# Editing a nanobody against a nucleotidyl transferase domain protein

The target is a polymerase nucleotidyl transferase domain-containing protein from unclassified Planctomycetota, possibly just one domain of it.

Target sequence: MRELHAWAAELRKRRPEVQKVGLFGSYATDTYGPRSDADLLIILRASDKPFRDRIPEFLPAGLSVPCDVFPYTTDEIESLQRDGSPWIKHILKEVLWL

Starting nanobody (VHH): QVQLQESGGGLVQAGGSLRLSCAASGTIIGFSAMGWYRQAPGKQREWVAGITRGGRAFYADFVKGRFTISRDNAKNTVFLQMNSLKPEDTAVYYCNRAFPGGVDEGEPWGKGTQVTVSS

In silico complex, binder last:
């Protein structure tokens, strides 16, 4: 947990487009095991890349746990919420902001 | 480029069970989280379930505990165990990335696997 907080703080400092970084999934619900991945929600103010091309820019390196990253823009989050997406609804219900 | 191959569909009577499989190959970055979708004739494709790389599962409300999504990361395979099947579950089932609205424009779909539930 402490290394994720430190990584998130450094990411926001290094990348001004990053608005928020959150943790969800097994780490957020305290159901993780030794081999669990950290699921990271990254909120960007904007991006000029499709979703898949953002992922390599935000994958953590050198952390003690494997990470999965989900870098959405604020507009994309708002659109998914307006459309009633169960996926984003569930994620936002459990997310822990770092 | 990602290749997707769905299998495990068939004809079952209402109340029956099926286990669907999805083999994914190609770039891992685009498939860290996976999901199942379905499309009945004359309807739009709808999201059924999703699972993160770490195994956190999410379900559409209509599933109501009847389906279970799982994955085997060593085989890059995703499963959908479907129990208590109803005629309204009849559709072609597809796998793809788990992010409703997160499937990038132009991402290919597989051929799907037909599930038919008779009364």
């Amino acid at each position: 947990m402490r290394e994720l907080h430190a990584w998130a703080a450094e990411l926001r400092k290094r990348r001004p487009e990053v608005q928020k970084v959150g943790l969800f999934g097994s780490y957020a619900t305290d159901t993780y095991g030794p081999r669990s991945d950290a699921d990271l929600l990254i909120i960007l103010r904007a991006s000029d890349k499709p979703f898949r091309d953002r992922i390599p820019e935000f994958l953590p390196a050198g952390l003690s746990v494997p990470c999965d990253v989900f870098p959405y823009t604020t507009d994309e989050i708002e659109s998914l919420q307006r459309d009633g997406s169960p996926w984003i609804k569930h994620i936002l219900k459990e997310v822990l902001w770092l | 480029q990602v290749q997707l191959q769905e299998s495990g569909g068939g004809l079952v009577q209402a109340g029956g069970s099926l286990r669907l499989s999805c083999a994914a190959s190609g770039t891992i970055i685009g498939f860290s989280a996976m999901g199942w979708y379905r499309q009945a004739p004359g309807k739009q494709r709808e999201w059924v379930a999703g699972i993160t790389r770490g195994g956190r599962a999410f379900y559409a409300d209509f599933v109501k505990g009847r389906f279970t999504i799982s994955r085997d990361n060593a085989k890059n395979t995703v499963f959908l165990q479907m129990n208590s099947l109803k005629p309204e579950d009849t559709a072609v089932y597809y796998c793809n990335r788990a992010f409703p609205g997160g499937v990038d424009e132009g991402e290919p779909w597989g051929k799907g696997t037909q599930v038919t539930v008779s009364s």

The target site combines acidic residues (Asp37, Asp39, Asp68, Glu94), aromatic and nonpolar ones (Phe24, Phe51, Phe70, Trp87, Ile91) and the basic Arg52 and Lys89. The binder meets it mostly through its CDR2 and CDR3 loops. Numbering is sequential along each chain, not by an antibody scheme.

All structures and binding outcomes here are computed predictions, not measurements. Each mutant is made from, and compared with, the best design so far, called the parent sequence.

## S32R, G50R and E107F

Problem: Binder Ser32 hydrogen-bonds to target Asp68, Gly50 grazes target Trp87, and Glu107 forms a salt bridge with target Arg52. What do S32R, G50R and E107F do?

Solution: They are predicted to be very harmful, leaving no reliable binding pose. Crowding and the removal of an ion pair are both plausible causes.

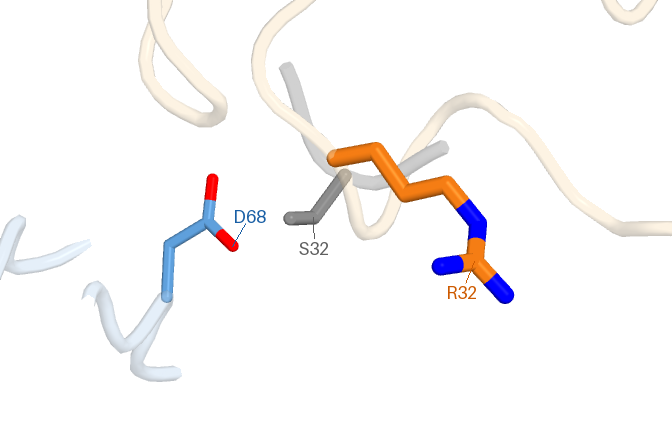
S32R beside target Asp68, with the mutant laid onto the parent's pose (old side chain gray, new one orange, target blue). In every panel, a dashed line is a polar contact in that particular model; the discussion ignores those that don't recur across predictions.

## T52H and R56Y

Problem: In CDR2, Thr52 rests on target Asp39, while Arg56 touches target Gly25 and pairs with Glu94. How do the rings of T52H and R56Y fare?

Solution: The pair is predicted to be strongly harmful, and the binder's placement becomes uncertain. Histidine may be too bulky beside target Asp39, though its effect is not isolated.

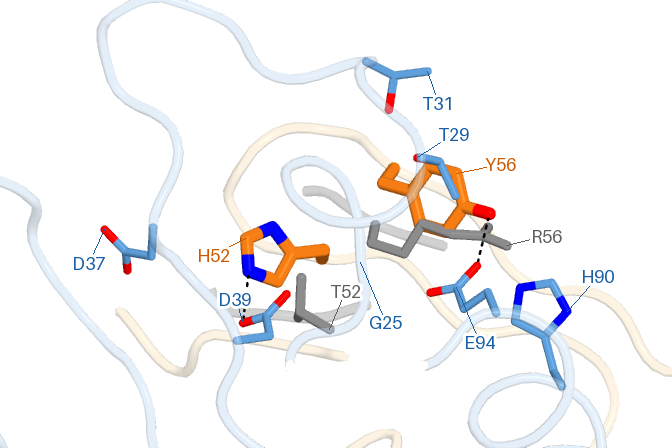
R56Y and T52H with target residues including Gly25, Asp39, His90 and Glu94.

## G50E

Problem: Gly50 in CDR2 only brushes target Trp87. What happens with G50E alone?

Solution: This edit is predicted to be very harmful, and no dependable pose emerges. There is probably little room for a side chain here, especially a charged one.

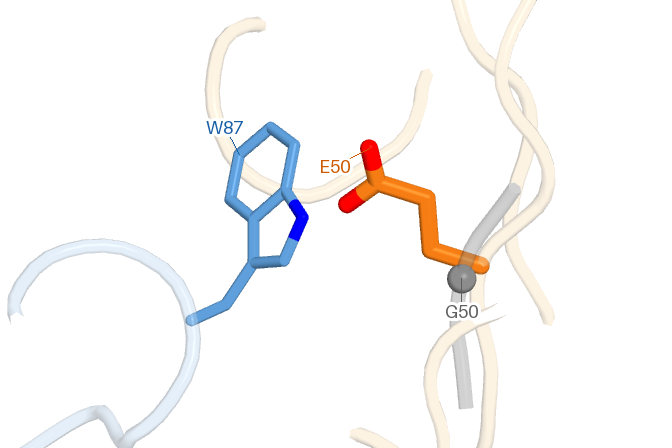
G50E next to target Trp87.

## T27I, F58E and G102R

Problem: Binder Phe58 lies against target Phe24, Trp87, His90 and Ile91. Binder Thr27 has no lasting contact, and Gly102 skims target Phe51. What follows from T27I, F58E and G102R?

Solution: The prediction is strongly harmful, with no convincing complex. Placing a carboxylate in a largely nonpolar patch is a likely cost, but the other edits may contribute.

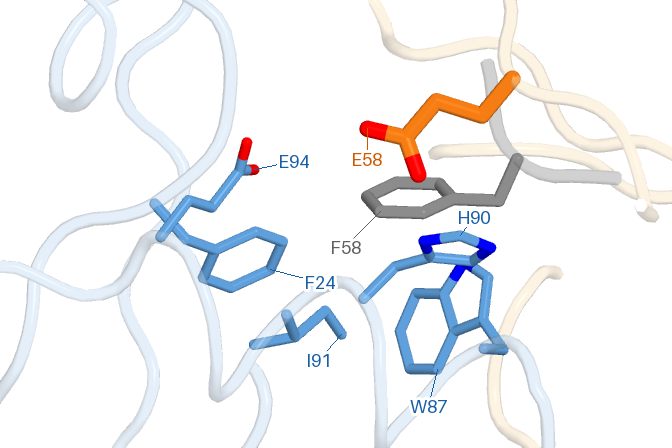
F58E among target Phe24, Trp87, His90, Ile91 and Glu94.

## G54T, R97K and F99L

Problem: Binder Gly54 grazes target Asp37. In CDR3, Arg97 leans on target Arg52, and Phe99 on target Phe51, Phe70 and Trp87. How do G54T, R97K and F99L compare?

Solution: Together they are predicted to be harmful. The pose is too uncertain for contacts to explain why.

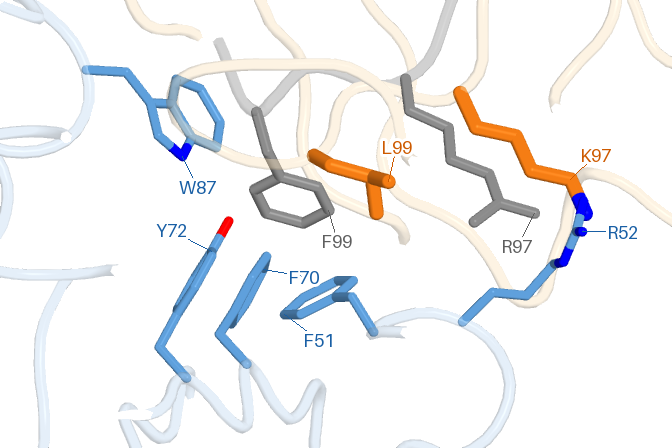
F99L and R97K with target Phe51, Arg52, Phe70, Tyr72 and Trp87.

## R56Y, A57G and F58I

Problem: In CDR2, Arg56 pairs with target Glu94, Ala57 has no steady partner, and Phe58 covers the patch around target Trp87. What comes of R56Y, A57G and F58I?

Solution: The set is predicted to be helpful, and this mutant becomes the parent sequence. Binder Tyr56 lies on target Gly25, Ser26 and Glu94 and hydrogen-bonds to His90 and Glu94. Binder Ile58 keeps target Trp87, His90 and Ile91 but not Phe24, and binder Asp104 loses a hydrogen bond to the target Arg52 backbone.

Tyrosine's ring and hydroxyl may more than repay the lost salt bridge, though no edit can be credited alone. Its presence here also points suspicion at T52H in the earlier pair.

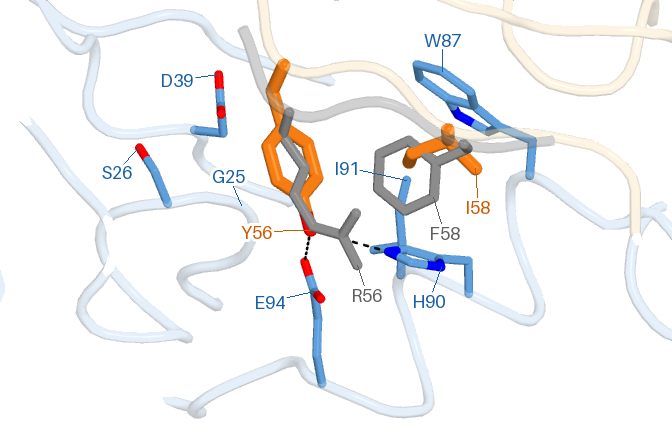
R56Y and F58I with target residues including Gly25, Ser26, Trp87, His90 and Glu94.

## I51L and R53F

Problem: Binder Ile51 just reaches target Trp87. Binder Arg53 forms a salt bridge with target Asp37 and hydrogen bonds with the Cys67 backbone and, through its own backbone, Asp68. What do I51L and R53F do?

Solution: They are predicted to be very harmful, and the pose is no longer trustworthy. Phenylalanine presumably cannot replace a positive charge facing acidic residues.

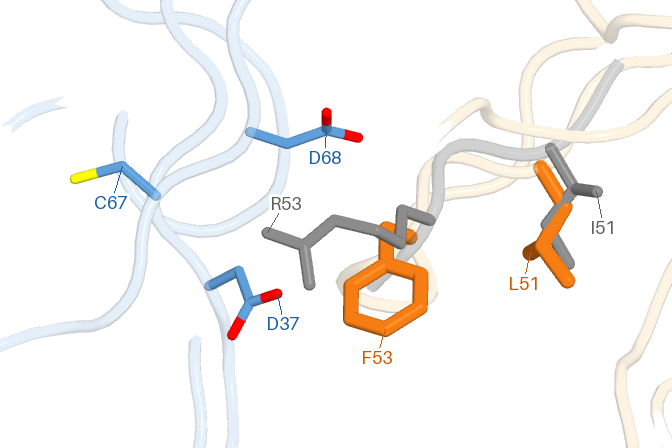
R53F and I51L with target Asp37, Cys67 and Asp68.

## I51Y

Problem: Ile51 in CDR2 has only marginal contact with target Trp87. Does the larger ring of I51Y matter?

Solution: It is predicted to be harmful. Binder Tyr51 finds no steady partner, although binder Thr52 gains a hydrogen bond to target Asp39 and Tyr56 reaches target Phe24. These contacts do not explain the decline.

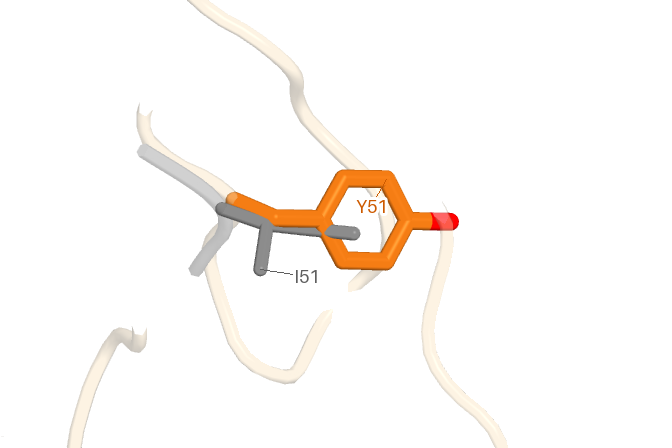
I51Y, with no target residue close enough to draw.

## T52S, R53L and D104Q

Problem: Binder Thr52 touches target Asp39 and Phe70, Arg53 engages target Asp37, Cys67 and Asp68, and binder Asp104 currently has no stable contact. What about T52S, R53L and D104Q?

Solution: A strongly harmful effect is predicted, without a reliable pose. Losing binder Arg53 is again a likely cause, though again not an isolated one.

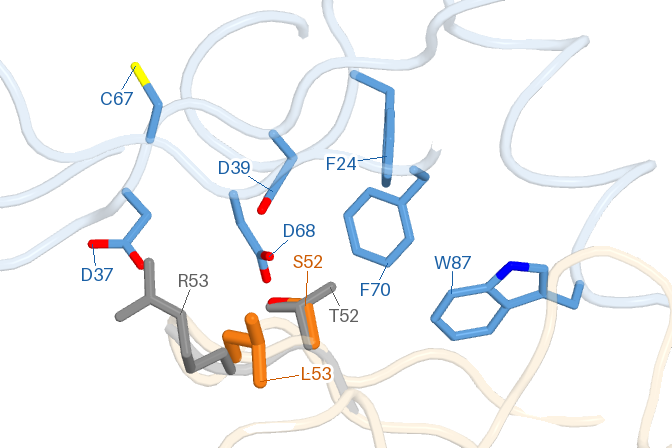
T52S and R53L laid onto the parent's pose, near target residues including Asp37, Asp39, Asp68 and Phe70.

## G50L, G54A and G101E

Problem: Binder Gly50, Gly54 and Gly101 lightly touch target Trp87, Asp37 and Leu80, respectively. What happens when G50L, G54A and G101E give them side chains?

Solution: The combination is predicted to be very harmful, and no clear pose remains. Glycine may supply needed space or backbone freedom, consistent with the other mutants at position 50.

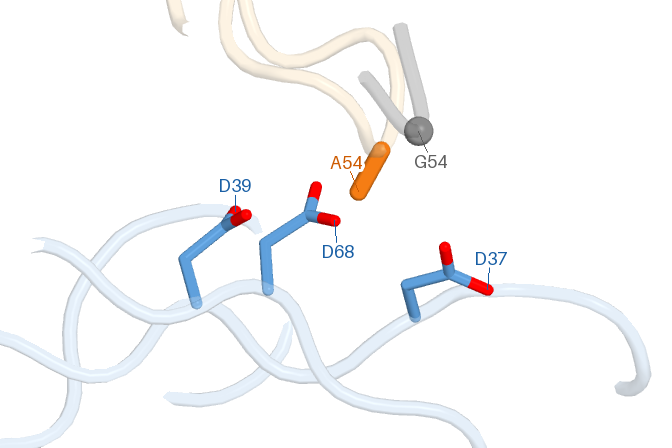
G54A near target Asp37, Asp39 and Asp68.

## F99P and E107D

Problem: In this parent's CDR3, Phe99 rests only on target Phe51, and Glu107 pairs with target Arg52. How do the smaller residues of F99P and E107D fare?

Solution: They are predicted to be helpful, and both join the parent sequence. Binder Pro99 contacts target Phe51, Phe70 and Trp87, binder Asp107 keeps the salt bridge, and binder Arg53 settles against target Asp68. Proline may shape the loop to fit the aromatic patch, but the two effects cannot be separated.

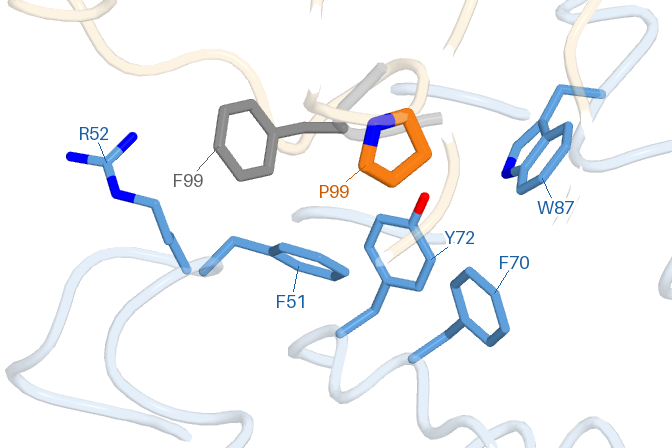
F99P among target Phe51, Arg52, Phe70, Tyr72 and Trp87.

## D104E

Problem: Asp104 in CDR3 now forms a salt bridge with target Arg52. What does the extra methylene of D104E change?

Solution: The edit is predicted to be very helpful and is carried forward. Binder Glu104 keeps the salt bridge and also lies against target Arg52. Binder Ala60 now meets target Pro86, Asp61 pairs with target Lys89, and Pro100 reaches target Leu80. Meanwhile, binder Thr52 leaves target Phe70, and Arg53 loses its backbone bond to target Asp68.

The longer side chain probably holds the ion pair while letting the whole binder sit more favorably.

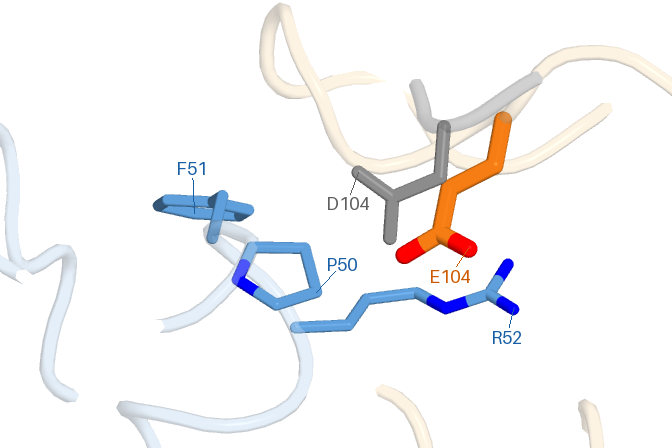
D104E with target Pro50, Phe51 and Arg52.

## F31I, I58F and G102T

Problem: Binder Phe31 rests on target Arg52 and Ile55, and binder Ile58 on target Trp87, His90 and Ile91. The backbone of binder Gly102 hydrogen-bonds to target Arg52. What do F31I, I58F and G102T bring?

Solution: This mutant is predicted to be very harmful. Binder Phe58 regains target Phe24 and Thr102 touches target Phe51 and Tyr72, but its backbone bond is gone. Binder Ile31 disengages, and Ala60, Arg97 and Pro100 also lose contacts. A looser hold on target Arg52 may outweigh the gains.

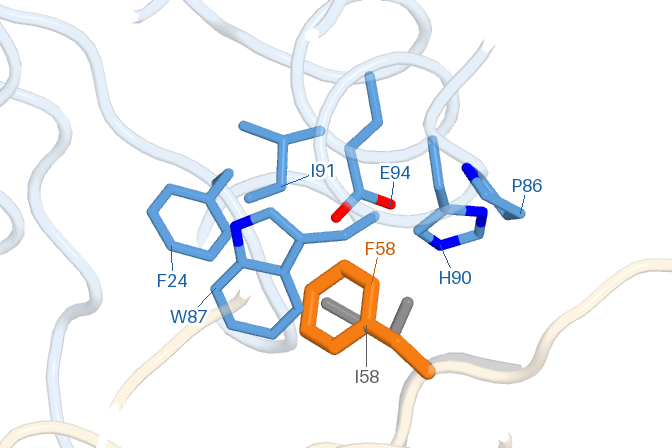
I58F with target residues including Phe24, Trp87, His90 and Ile91.

## A33T

Problem: Ala33 in CDR1 sits against target Phe70. How does the branched side chain of A33T fare?

Solution: The edit is predicted to be strongly harmful. Binder Thr33 contacts target Trp87 instead, while binder Thr52 picks up Phe70. Binder Phe31 and Gly102 lose target Arg52, and Pro100 loses target Leu80. A little extra bulk seems to shift the surrounding interface.

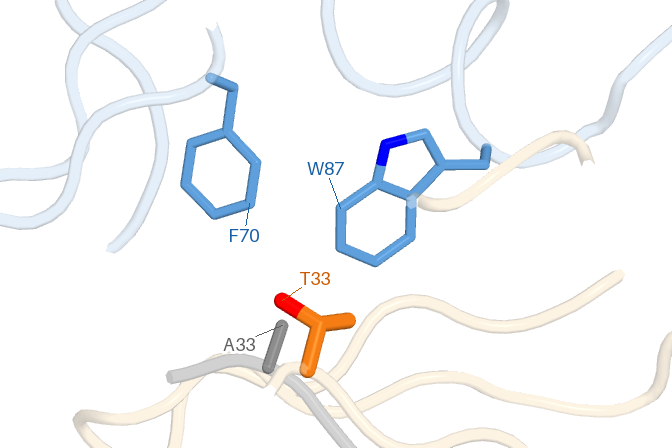
A33T beside target Phe70 and Trp87.

## A33T and T52V

Problem: Binder Ala33 touches target Phe70, and Thr52 touches target Asp39. What if A33T comes with T52V, which swaps a hydroxyl for a methyl?

Solution: The pair is also predicted to be very harmful. Binder Val52 contacts target Asp39, Phe70 and Trp87, and binder Thr33 meets Trp87. However, binder Phe31 and Arg97 lose target Arg52, and Pro100 loses target Leu80. Added local packing apparently cannot offset A33T.

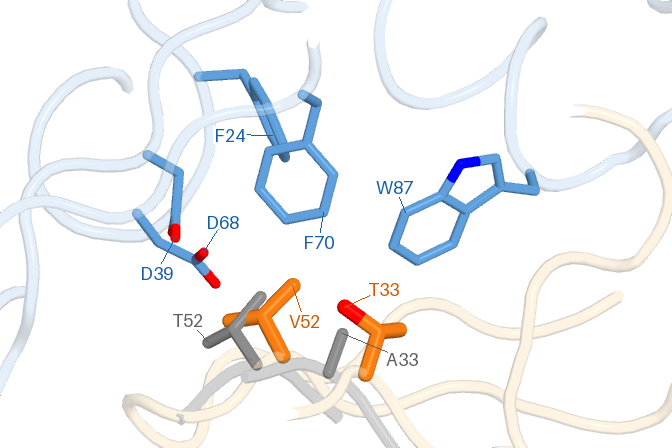
T52V and A33T with target Phe24, Asp39, Asp68, Phe70 and Trp87.

## A33T and E104D

Problem: Binder Ala33 rests on target Phe70, while Glu104 lies along target Arg52 in a salt bridge. What results from A33T with E104D?

Solution: They are predicted to be harmful. Binder Thr33 keeps target Phe70, but Asp104 merely brushes target Pro50. Binder Phe31, Pro100 and Gly102 lose the same contacts as with A33T alone, suggesting a similar disturbance. The contacts do not explain why this penalty is smaller.

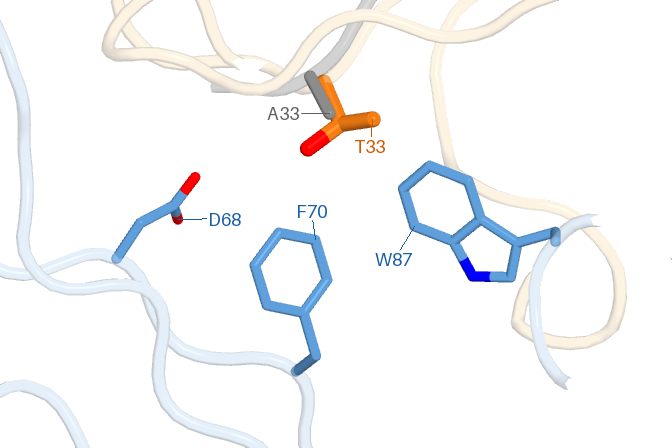
A33T with target Asp68, Phe70 and Trp87.

## The resulting design

The best design carries R56Y, A57G, F58I, F99P, D104E and E107D. It is predicted to be far better than the start, with a confidently modelled interface.

Final sequence: QVQLQESGGGLVQAGGSLRLSCAASGTIIGFSAMGWYRQAPGKQREWVAGITRGGYGIYADFVKGRFTISRDNAKNTVFLQMNSLKPEDTAVYYCNRAPPGGVEEGDPWGKGTQVTVSS

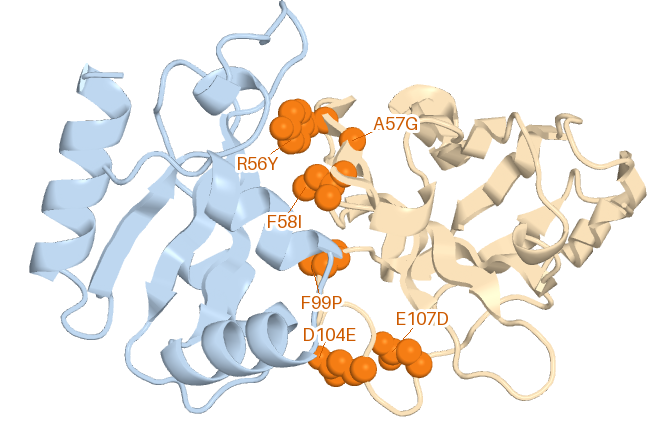
The final complex, with the target pale blue, the binder pale orange and side chains that differ from the start as orange spheres.

## What this target wants from a binder

The predictions favor surrounding target Arg52 with the binder's long acid at 104, another acid at 107, an aromatic ring at 31 and the backbone of Gly102. Opposite target Asp37 and Asp68, they favor arginine at binder position 53.

Over target Phe51, Phe70 and Trp87, the preferred design uses compact nonpolar residues: Ala33, Ile58, Pro99 and Pro100, supported by framework Trp47. Binder Tyr56 adds packing and hydrogen bonds around target His90 and Glu94.

Single edits argue against threonine at binder position 33, glutamate at 50 and tyrosine at 51. Combined edits suggest, less firmly, avoiding bulk at 52, an acid at 58 and the loss of Arg53. Overall, the predictions favor small residues at 33 and 50, with complementary charges long enough to reach their partners.